The target is a Knr4/Smi1-like domain-containing protein from Bacilli, possibly just one domain of it. The site combines helices, strands and loops with the tail end of the chain, and the binder is an 84-residue helical miniprotein. All structures and binding changes described here come from computation, not from experiment.

Target sequence: MWKENLNRVKKIEESYGDKINRGATNDEIAKFTKKIKKDLNIEFPKGYIEILKEINGLDFNGFVLYGVDEELMENRENIEQRVYGAIEYNEIWYDVEENKAYIFLGESNVSWYVYEKKTKLYWELDNPSGSEMYSFKKFSELFDKMLNDSLL

Starting binder sequence: MTEEERRIIIGQAIGIAQKIYRKADDEEDREIAEEIEELLEELLDDGDDFDEDYDELIDLIREYLARNDTNDAKRLLDYVERIR

In silico complex, binder last:
Amino acid sequence: MWKENLNRVKKIEESYGDKINRGATNDEIAKFTKKIKKDLNIEFPKGYIEILKEINGLDFNGFVLYGVDEELMENRENIEQRVYGAIEYNEIWYDVEENKAYIFLGESNVSWYVYEKKTKLYWELDNPSGSEMYSFKKFSELFDKMLNDSLL
Amino acid sequence: MTEEERRIIIGQAIGIAQKIYRKADDEEDREIAEEIEELLEELLDDGDDFDEDYDELIDLIREYLARNDTNDAKRLLDYVERIR
């Protein structure tokens, strides 16, 4: 269960004097959704949005969940961790046309975590080959796999 | 340990080294952290010089620890020792 693994990550961060980010507010999500539709003509999958309401981005041992870009957040000076903005990073990813088949939701030093628009499946892709390694029907399953790896 | 698990642990170590780099206060500490990251990336790419690169990596981490006795640096050493 991804919530159990996230709590383990949280406790590890707290043991080092750090804290994980709060969830995005409904107002932040609304701005985020509107902006990516305007800038990139894509819509984030609902499973990803639901998890962002619990935690707006994560960087733990180089395992990164993208979140609501900092420029769209309320009270930005109180952010616990740097947020890797999902809009910003997808703009970069989309410099390569083939990457537009996906919405990039996170990354690590060994994997990329994506949603495939055509199939509506979530994937863990190999970093850097882009080979499809594992597929999931739900974002929560992909996120749980990412958290398990970060806790290895 | 499987090869996949080993790659994941090296990836975690790279992430910790990057955090150390971001938090470093002086240029020498940043240079050491950057060199640690570079060696870890070489280990991830499966080079022929593992034993030599590994020994150098351990030496650099211990050098950083001697300069900065931080929890992140201790954690980095723990992760790297697991991939031997």
């Amino acid at each position: 269960m991804w919530k159990e693994n996230l709590n383990r990550v949280k406790k590890i961060e707290e043991s080092y004097g750090d804290k994980i980010n709060r969830g995005a507010t409904n107002d932040e999500i609304a701005k985020f959704t509107k902006k990516i539709k305007k800038d990139l003509n894509i819509e984030f999958p609902k499973g990803y949005i639901e998890i962002l309401k619990e935690i707006n981005g994560l960087d733990f041992n180089g395992f990164v969940l993208y979140g609501v870009d900092e420029e769209l957040m309320e009270n930005r000076e109180n952010i616990e961790q740097r947020v890797y903005g999902a809009i910003e990073y997808n703009e970069i990813w989309y410099d390569v046309e083939e990457n537009k088949a996906y919405i990039f939701l996170g990354e690590s030093n060994v994997s990329w975590y994506v949603y495939e628009k055509k199939t509506k499946l979530y994937w863990e892709l190999d970093n850097p080959s882009g080979s499809e390694m594992y597929s999931f029907k739900k974002f929560s399953e992909l996120f749980d796999k990412m958290l398990n790896d970060s806790l290895l | 340990m499987t090869e996949e698990e080993r790659r994941i642990i090296i990836g975690q170590a790279i992430g910790i080294a990057q955090k150390i780099y971001r938090k470093a206060d002086d240029e020498e500490d940043r240079e050491i952290a950057e060199e640690i990251e570079e060696l870890l990336e070489e280990l991830l790419d499966d080079g022929d010089d593992f034993d030599e690169d590994y020994d150098e990596l351990i030496d650099l981490i211990r050098e950083y620890l001697a300069r900065n006795d931080t929890n992140d640096a201790k954690r980095l050493l723990d992760y790297v020792e697991r991939i031997r």

On the target, the site runs from a helical patch around E13 and Y16, across D59, N61 and F63, to the N109–V110 loop and the terminal stretch from D149 to L152. The starting binder meets it mainly with helix 1, joined by helix 4 and by L44 of helix 2. Substitutions are always in the binder, and each mutant is compared with the parent sequence, the best design up to that point.

G11T is strongly disfavored by the calculation. In helix 1, the glycine backbone hydrogen-bonds to target N109, whereas the threonine holds no lasting contact. Nearby, binder E4, E5 and R7 let go of target Y134, L152 and D126. New hydrogen bonds form elsewhere, but the added side chain appears to unseat the start of the helix in this sequence.

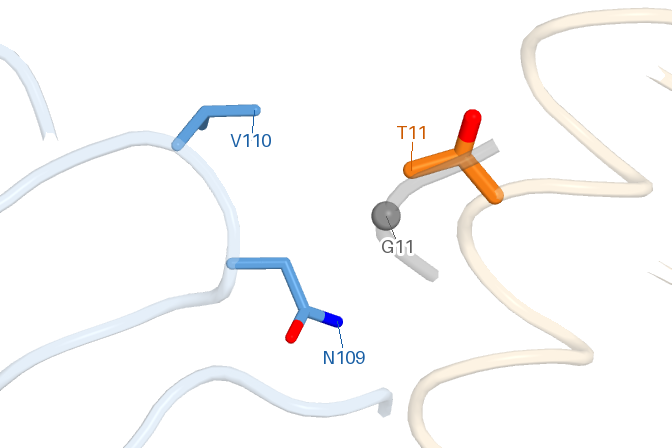
G11T near target N109 and V110, with the old side chain in gray, the new one in orange and target residues in blue. These views use one predicted model apiece and draw its polar contacts as dashes; the discussion ignores those that don't recur across predictions.

E4S/Q18L/K23L/Y79L brings a large predicted loss, and the complex cannot be modelled reliably. In the parent, E4 and Y79 hydrogen-bond to target Y134 and N61, K23 pairs with target D18, and Q18 only grazes target N109. Leucine cannot supply such polar side-chain bonds, though no single substitution can be blamed.

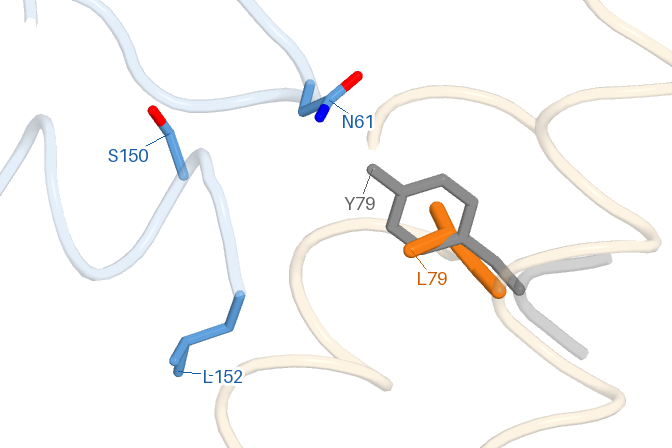
Y79L with target N61, S150 and L152.

E4L/G15R/K19Y/Y79H is predicted to bind far more weakly, again without a dependable binding mode. It removes the charge that K19 offers to target E13 and D18 and replaces both hydrogen-bonding residues, E4 and Y79. It also puts a long arginine where G15 lies close to target N61, G62 and N109. Lost pairing and crowding are both plausible causes.

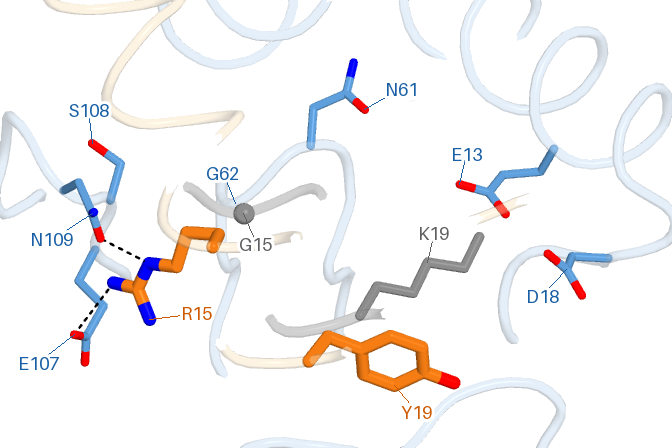
G15R and K19Y with target E13, D18, N61, G62 and N109.

For E4D/I8M/K19D/R22I, predicted affinity is much lower and the binder's placement is uncertain. The parent's I8 rests against target D149 and L152, while K19 and R22 form salt bridges to the acidic group of target E13, D18 and D59. Reversing one positive charge and deleting the other probably suits this patch badly, although the changes at positions 4 and 8 may contribute.

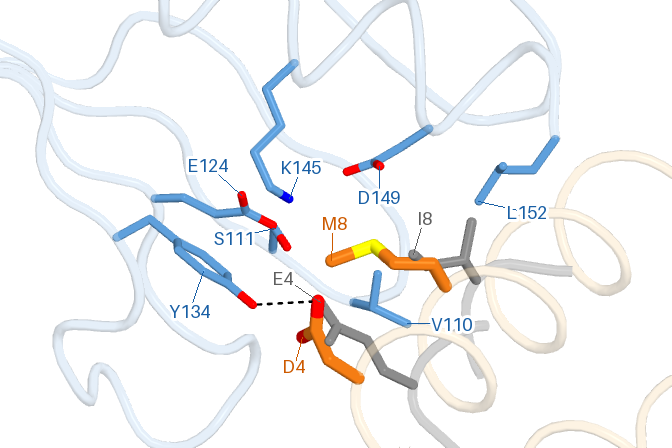
I8M and E4D with target V110, Y134, D149 and L152.

I9L leaves predicted binding essentially unchanged and is not kept. Leucine lies against target L152 just as isoleucine does, so either hydrophobic shape seems to serve. Binder Q12 trades its hydrogen bonds to the backbone of the target's tail for one to target N61, at no evident net cost.

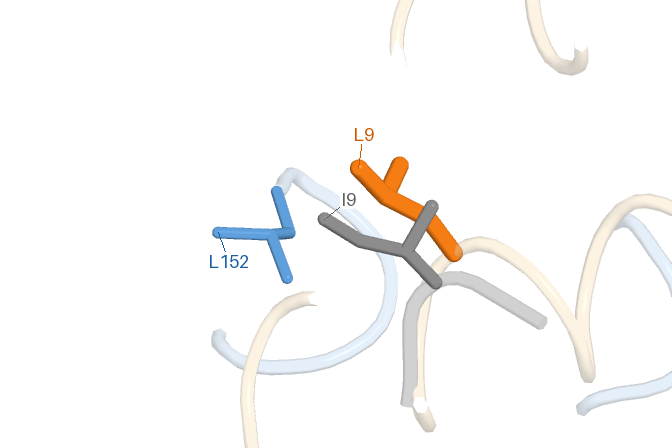
I9L beside target L152.

The calculation heavily disfavors E4W/I8W/I16L/R75I and finds no convincing complex. Tryptophans replace E4, the partner of target Y134, and I8, which fits against the target's tail. The substitutions also alter I16, which touches target N61, and remove the hydrogen bond from R75 to that asparagine. The large rings may be hard to accommodate, but their effect is not isolated.

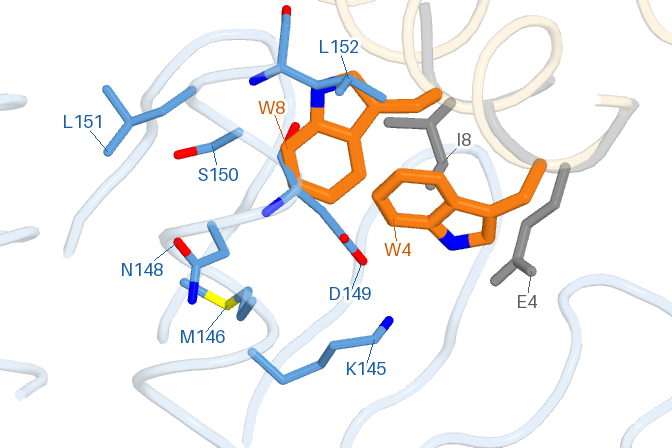
I8W and E4W laid onto the earlier design's pose, with target K145, D149 and L152.

K19N gives a large predicted loss. The helix 1 lysine bridges to target E13 and D18, while the shorter, neutral asparagine only brushes target D59. The neighboring salt bridges from binder R22 and K23 also disappear, and binder D72 ends up near the like charge of target D18. K19 therefore seems to anchor a wider charged network.

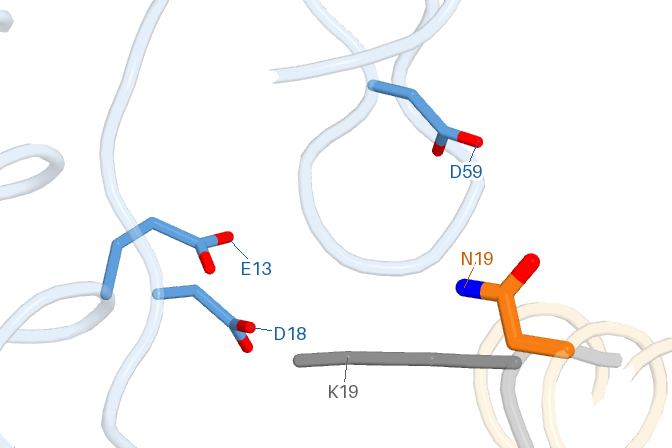
K19N with target E13, D18 and D59.

I16L is predicted to bind more weakly. Isoleucine sits against target N61, which leucine scarcely reaches, and the salt bridges from binder K19 to target E13 and from binder K23 to target D18 are lost. The two side chains are the same size, so moving the branch point may be enough to disturb the seating of helix 1.

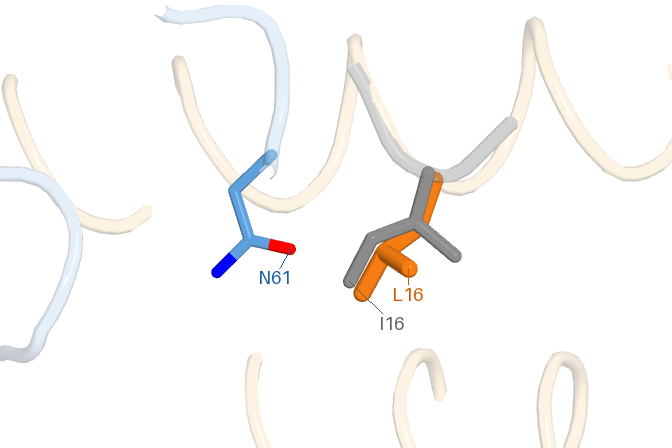
I16L beside target N61.

E4R/G11T/Q12H/L44F is favored by the calculation and becomes the parent sequence. R4 exchanges the old bond to target Y134 for a hydrogen bond to target S111 and a salt bridge to target E124, despite lying near target K145. T11 nestles against target G62, F63 and N109. H12 retains the glutamine's hydrogen bonds to the backbone of target D149, S150 and L152, and adds one to the backbone of target N61. In helix 2, F44 covers target N109 as well as V110.

Binder I8 also gains contact with target F63 and V110, while binder R7, I14 and I16 lose contacts. The credit belongs to the set as a whole. G11T alone is strongly disfavored, so its fit here probably depends on the accompanying substitutions.

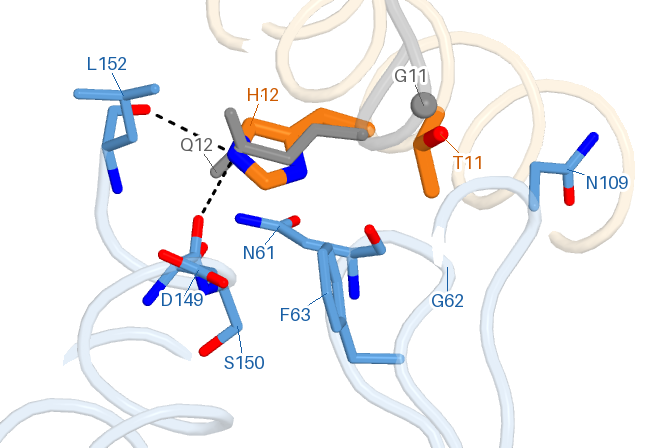
Q12H and G11T with target N61, G62, F63, N109 and D149, S150 and L152.

With D53I, predicted affinity stays about the same, and the parent is retained. The position is in helix 3, and neither side chain makes sustained contact with the target, which is consistent with so different a residue having little effect.

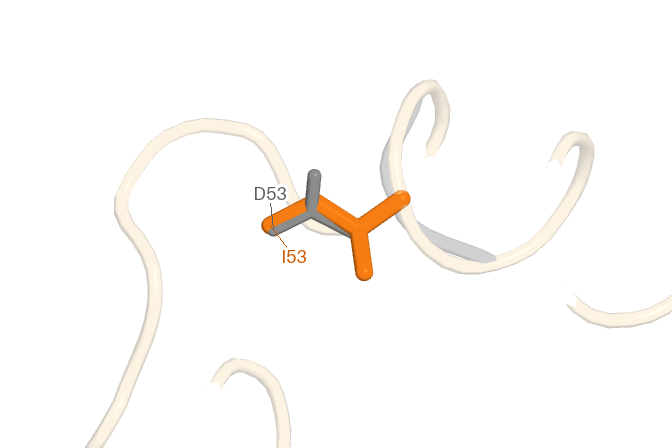
D53I, with no target residue close enough to be drawn.

R7H/G15P/K23Q/R82I is predicted to bind much more weakly, and the binder shifts on the site. H7 reaches target D149 and L152, and P15 meets target G62 and N109, whereas the residues they replace make only glancing contacts. However, Q23 gives up the salt bridge to target D18, I82 loses a faint contact with target L152, and binder R4 leaves target S111 and E124. A proline within helix 1 could distort it, though that is not tested separately.

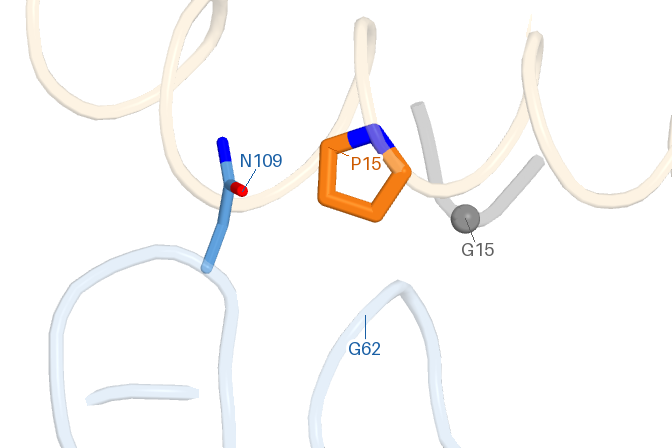
G15P with target G62 and N109.

A large predicted loss follows from H12E. Histidine fits against target N61, F63 and S150 and hydrogen-bonds to the surrounding backbone. Glutamate loses F63 and those bonds, finding the backbone of target L151 instead, and binder R22 parts from target D59. A carboxylate cannot donate hydrogen bonds to carbonyl oxygens, and is probably unwelcome so near the target's acidic tail.

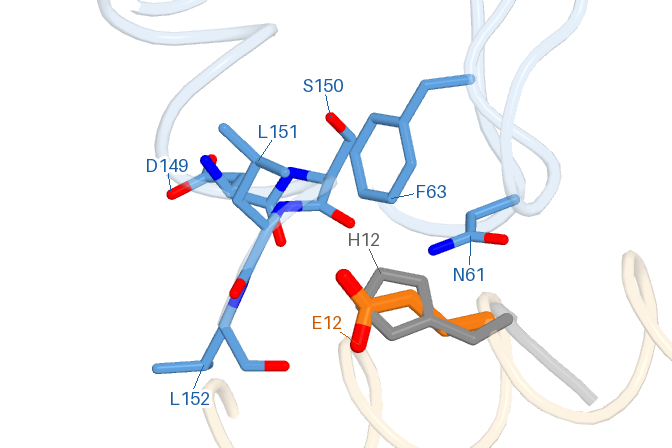
H12E with target N61, F63 and the stretch from D149 to L152.

I16V makes no appreciable difference to predicted binding and is not adopted. In this parent, isoleucine only skims target N61, and valine does likewise. Valine keeps the branch next to the backbone that leucine lacks, which might explain their different outcomes, although they are tested in different parents.

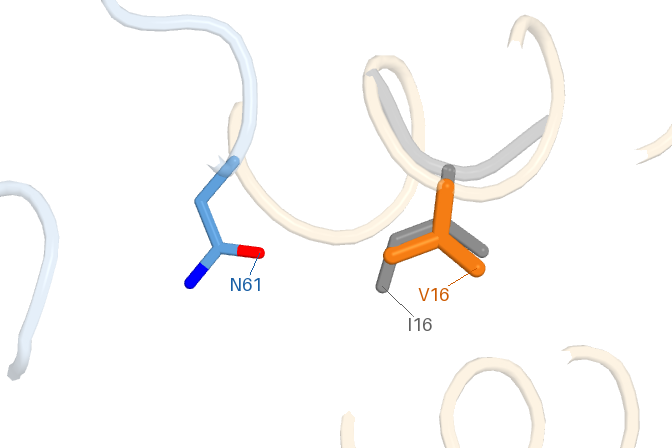
I16V beside target N61.

Predicted affinity is lower for R4Y/I9V/H12Q/Y79W. Y4 turns from target S111 and E124 toward D149 and L152, and the shorter V9 hardly reaches target L152. Q12 still lies against target N61 and F63, but keeps a backbone hydrogen bond only with S150. W79 leans on target Y16 instead of bonding to N61. The loss may be spread over several of these changes.

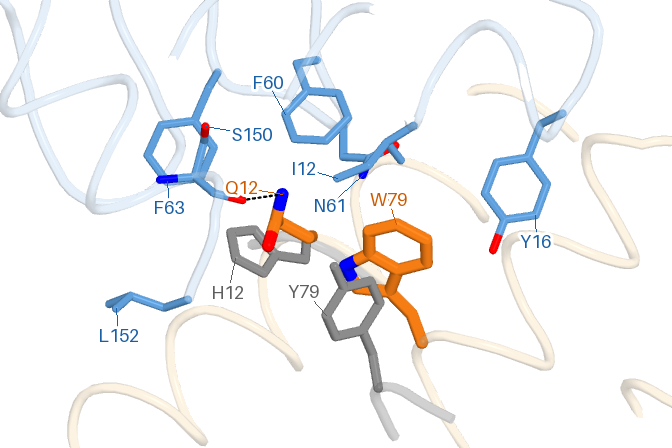
H12Q and Y79W with target Y16, N61, F63, S150 and L152.

Q18R is neutral in the calculation, so the parent stands. The helix 1 glutamine has no persistent target partner, and arginine merely grazes target N109. Extra positive charge seems to offer little where it finds no acidic residue to pair with.

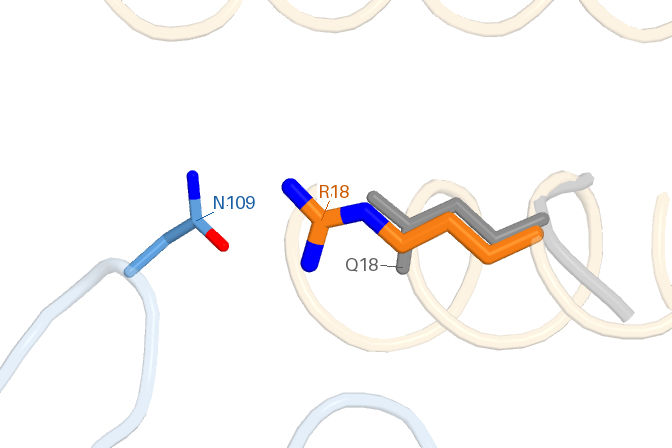
Q18R near target N109.

E5L/K19N/N71D/R75K is sharply disfavored, with no trustworthy model of the complex. In the parent, E5 touches target L152, N71 and R75 flank target Y16, and R75 also bonds to target N61. K19N again removes the charge facing target E13 and D18. Its large predicted cost on its own makes it a likely contributor, leaving the other substitutions hard to judge.

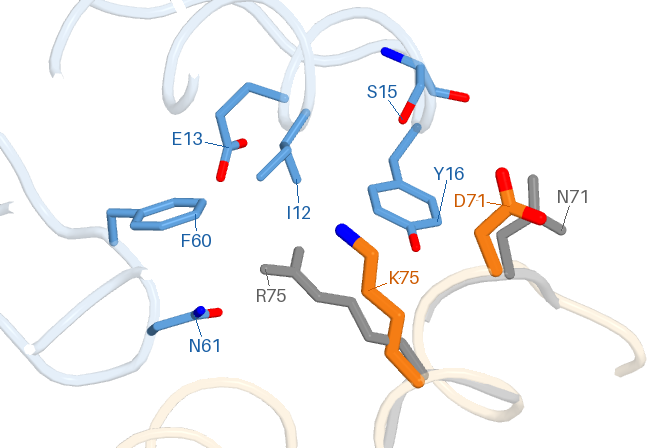
R75K and N71D laid onto the earlier design's pose, with target E13, S15, Y16 and N61.

R75M yields a predicted gain and is carried forward as the parent sequence. In helix 4, methionine keeps the arginine's contact with target Y16 while giving up its hydrogen bond to target N61. Binder K19 moves from target D18 to lie against D59 and bond to its backbone. A flexible, uncharged side chain may suit the tyrosine ring better, and the rearranged lysine may help too.

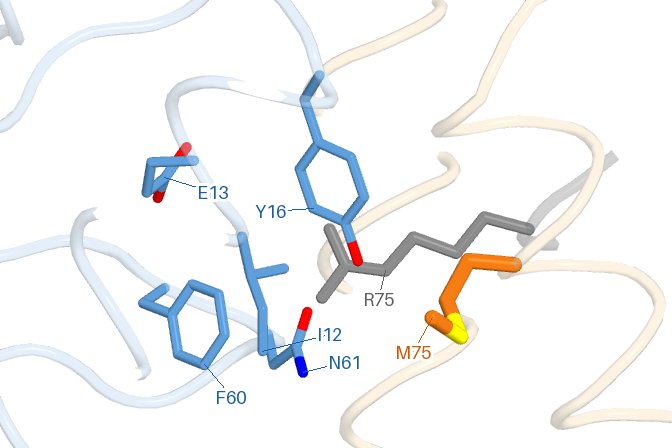
R75M with target I12, E13, Y16, F60 and N61.

G15Y is disfavored by the calculation. Where glycine makes only slight contact, tyrosine spreads across target D59, F60, N61 and G62. Yet binder K19 loses its hold on target D59 and returns to D18, and binder H12 loses its side contact with target L152. The ring appears to compete with its neighbors, so more contact at one position need not help the whole interface.

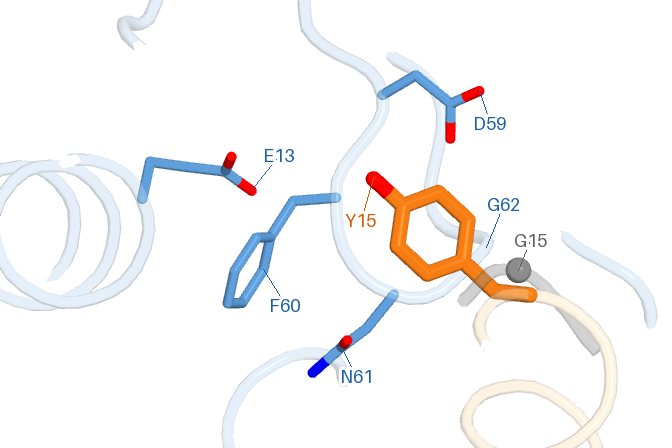
G15Y with target E13 and the stretch from D59 to G62.

I9D is predicted to bind far more weakly, and no reliable complex emerges. It replaces the hydrophobic partner of target L152 with a short, charged side chain. Since leucine is tolerated here, the likely problem is lost nonpolar contact, perhaps compounded by repulsion from the target's terminal carboxylate.

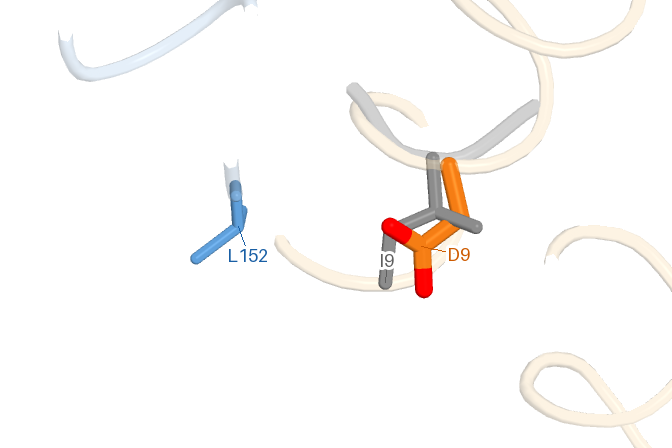
I9D laid onto the earlier design's pose, beside target L152.

The best design overall carries E4R/G11T/Q12H/L44F/R75M. It is predicted to bind much more tightly than the starting binder, and its interface is modelled with confidence.

Final binder sequence: MTERERRIIITHAIGIAQKIYRKADDEEDREIAEEIEELLEELFDDGDDFDEDYDELIDLIREYLARNDTNDAKMLLDYVERIR

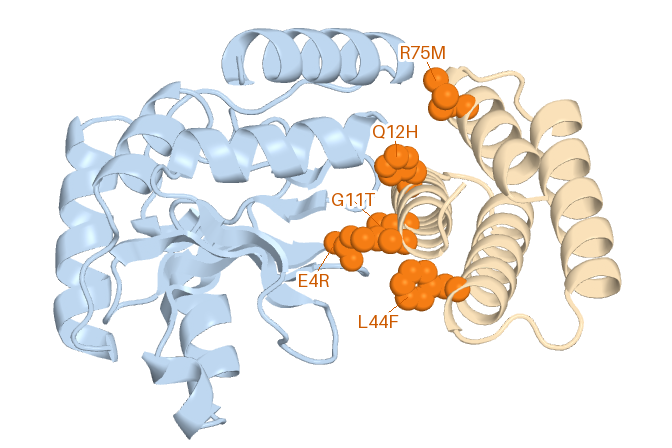
The final complex, with the target in pale blue, the binder in pale orange and the side chains that differ from the start as orange spheres.

The predictions favor a binder whose first helix carries most of the interface. At the target's tail, they favor hydrophobic side chains at binder positions 8 and 9 against L152, with isoleucine or leucine serving at 9. Position 12 suits a hydrogen-bond donor that can lie against target N61 and F63 while reaching the tail's backbone. Histidine fills that role in a set with R4, which pairs with target E124 and D126, and with T11 and F44 against the target's N109 loop. That set is best kept together.

Farther along, the predictions favor positive residues at binder positions 19, 22 and 23, facing target E13, D59 and D18, with the clearest evidence for K19. Glycine at 15 and a beta-branched residue at 16 appear to suit the close approach to target N61. From helix 4, methionine at 75 is favored against target Y16, alongside Y79 bonded to target N61. The changes to avoid are acidic residues at 9 or 12, loss of the charge at 19, bulk at 15, leucine at 16, and threonine at 11 without its accompanying substitutions.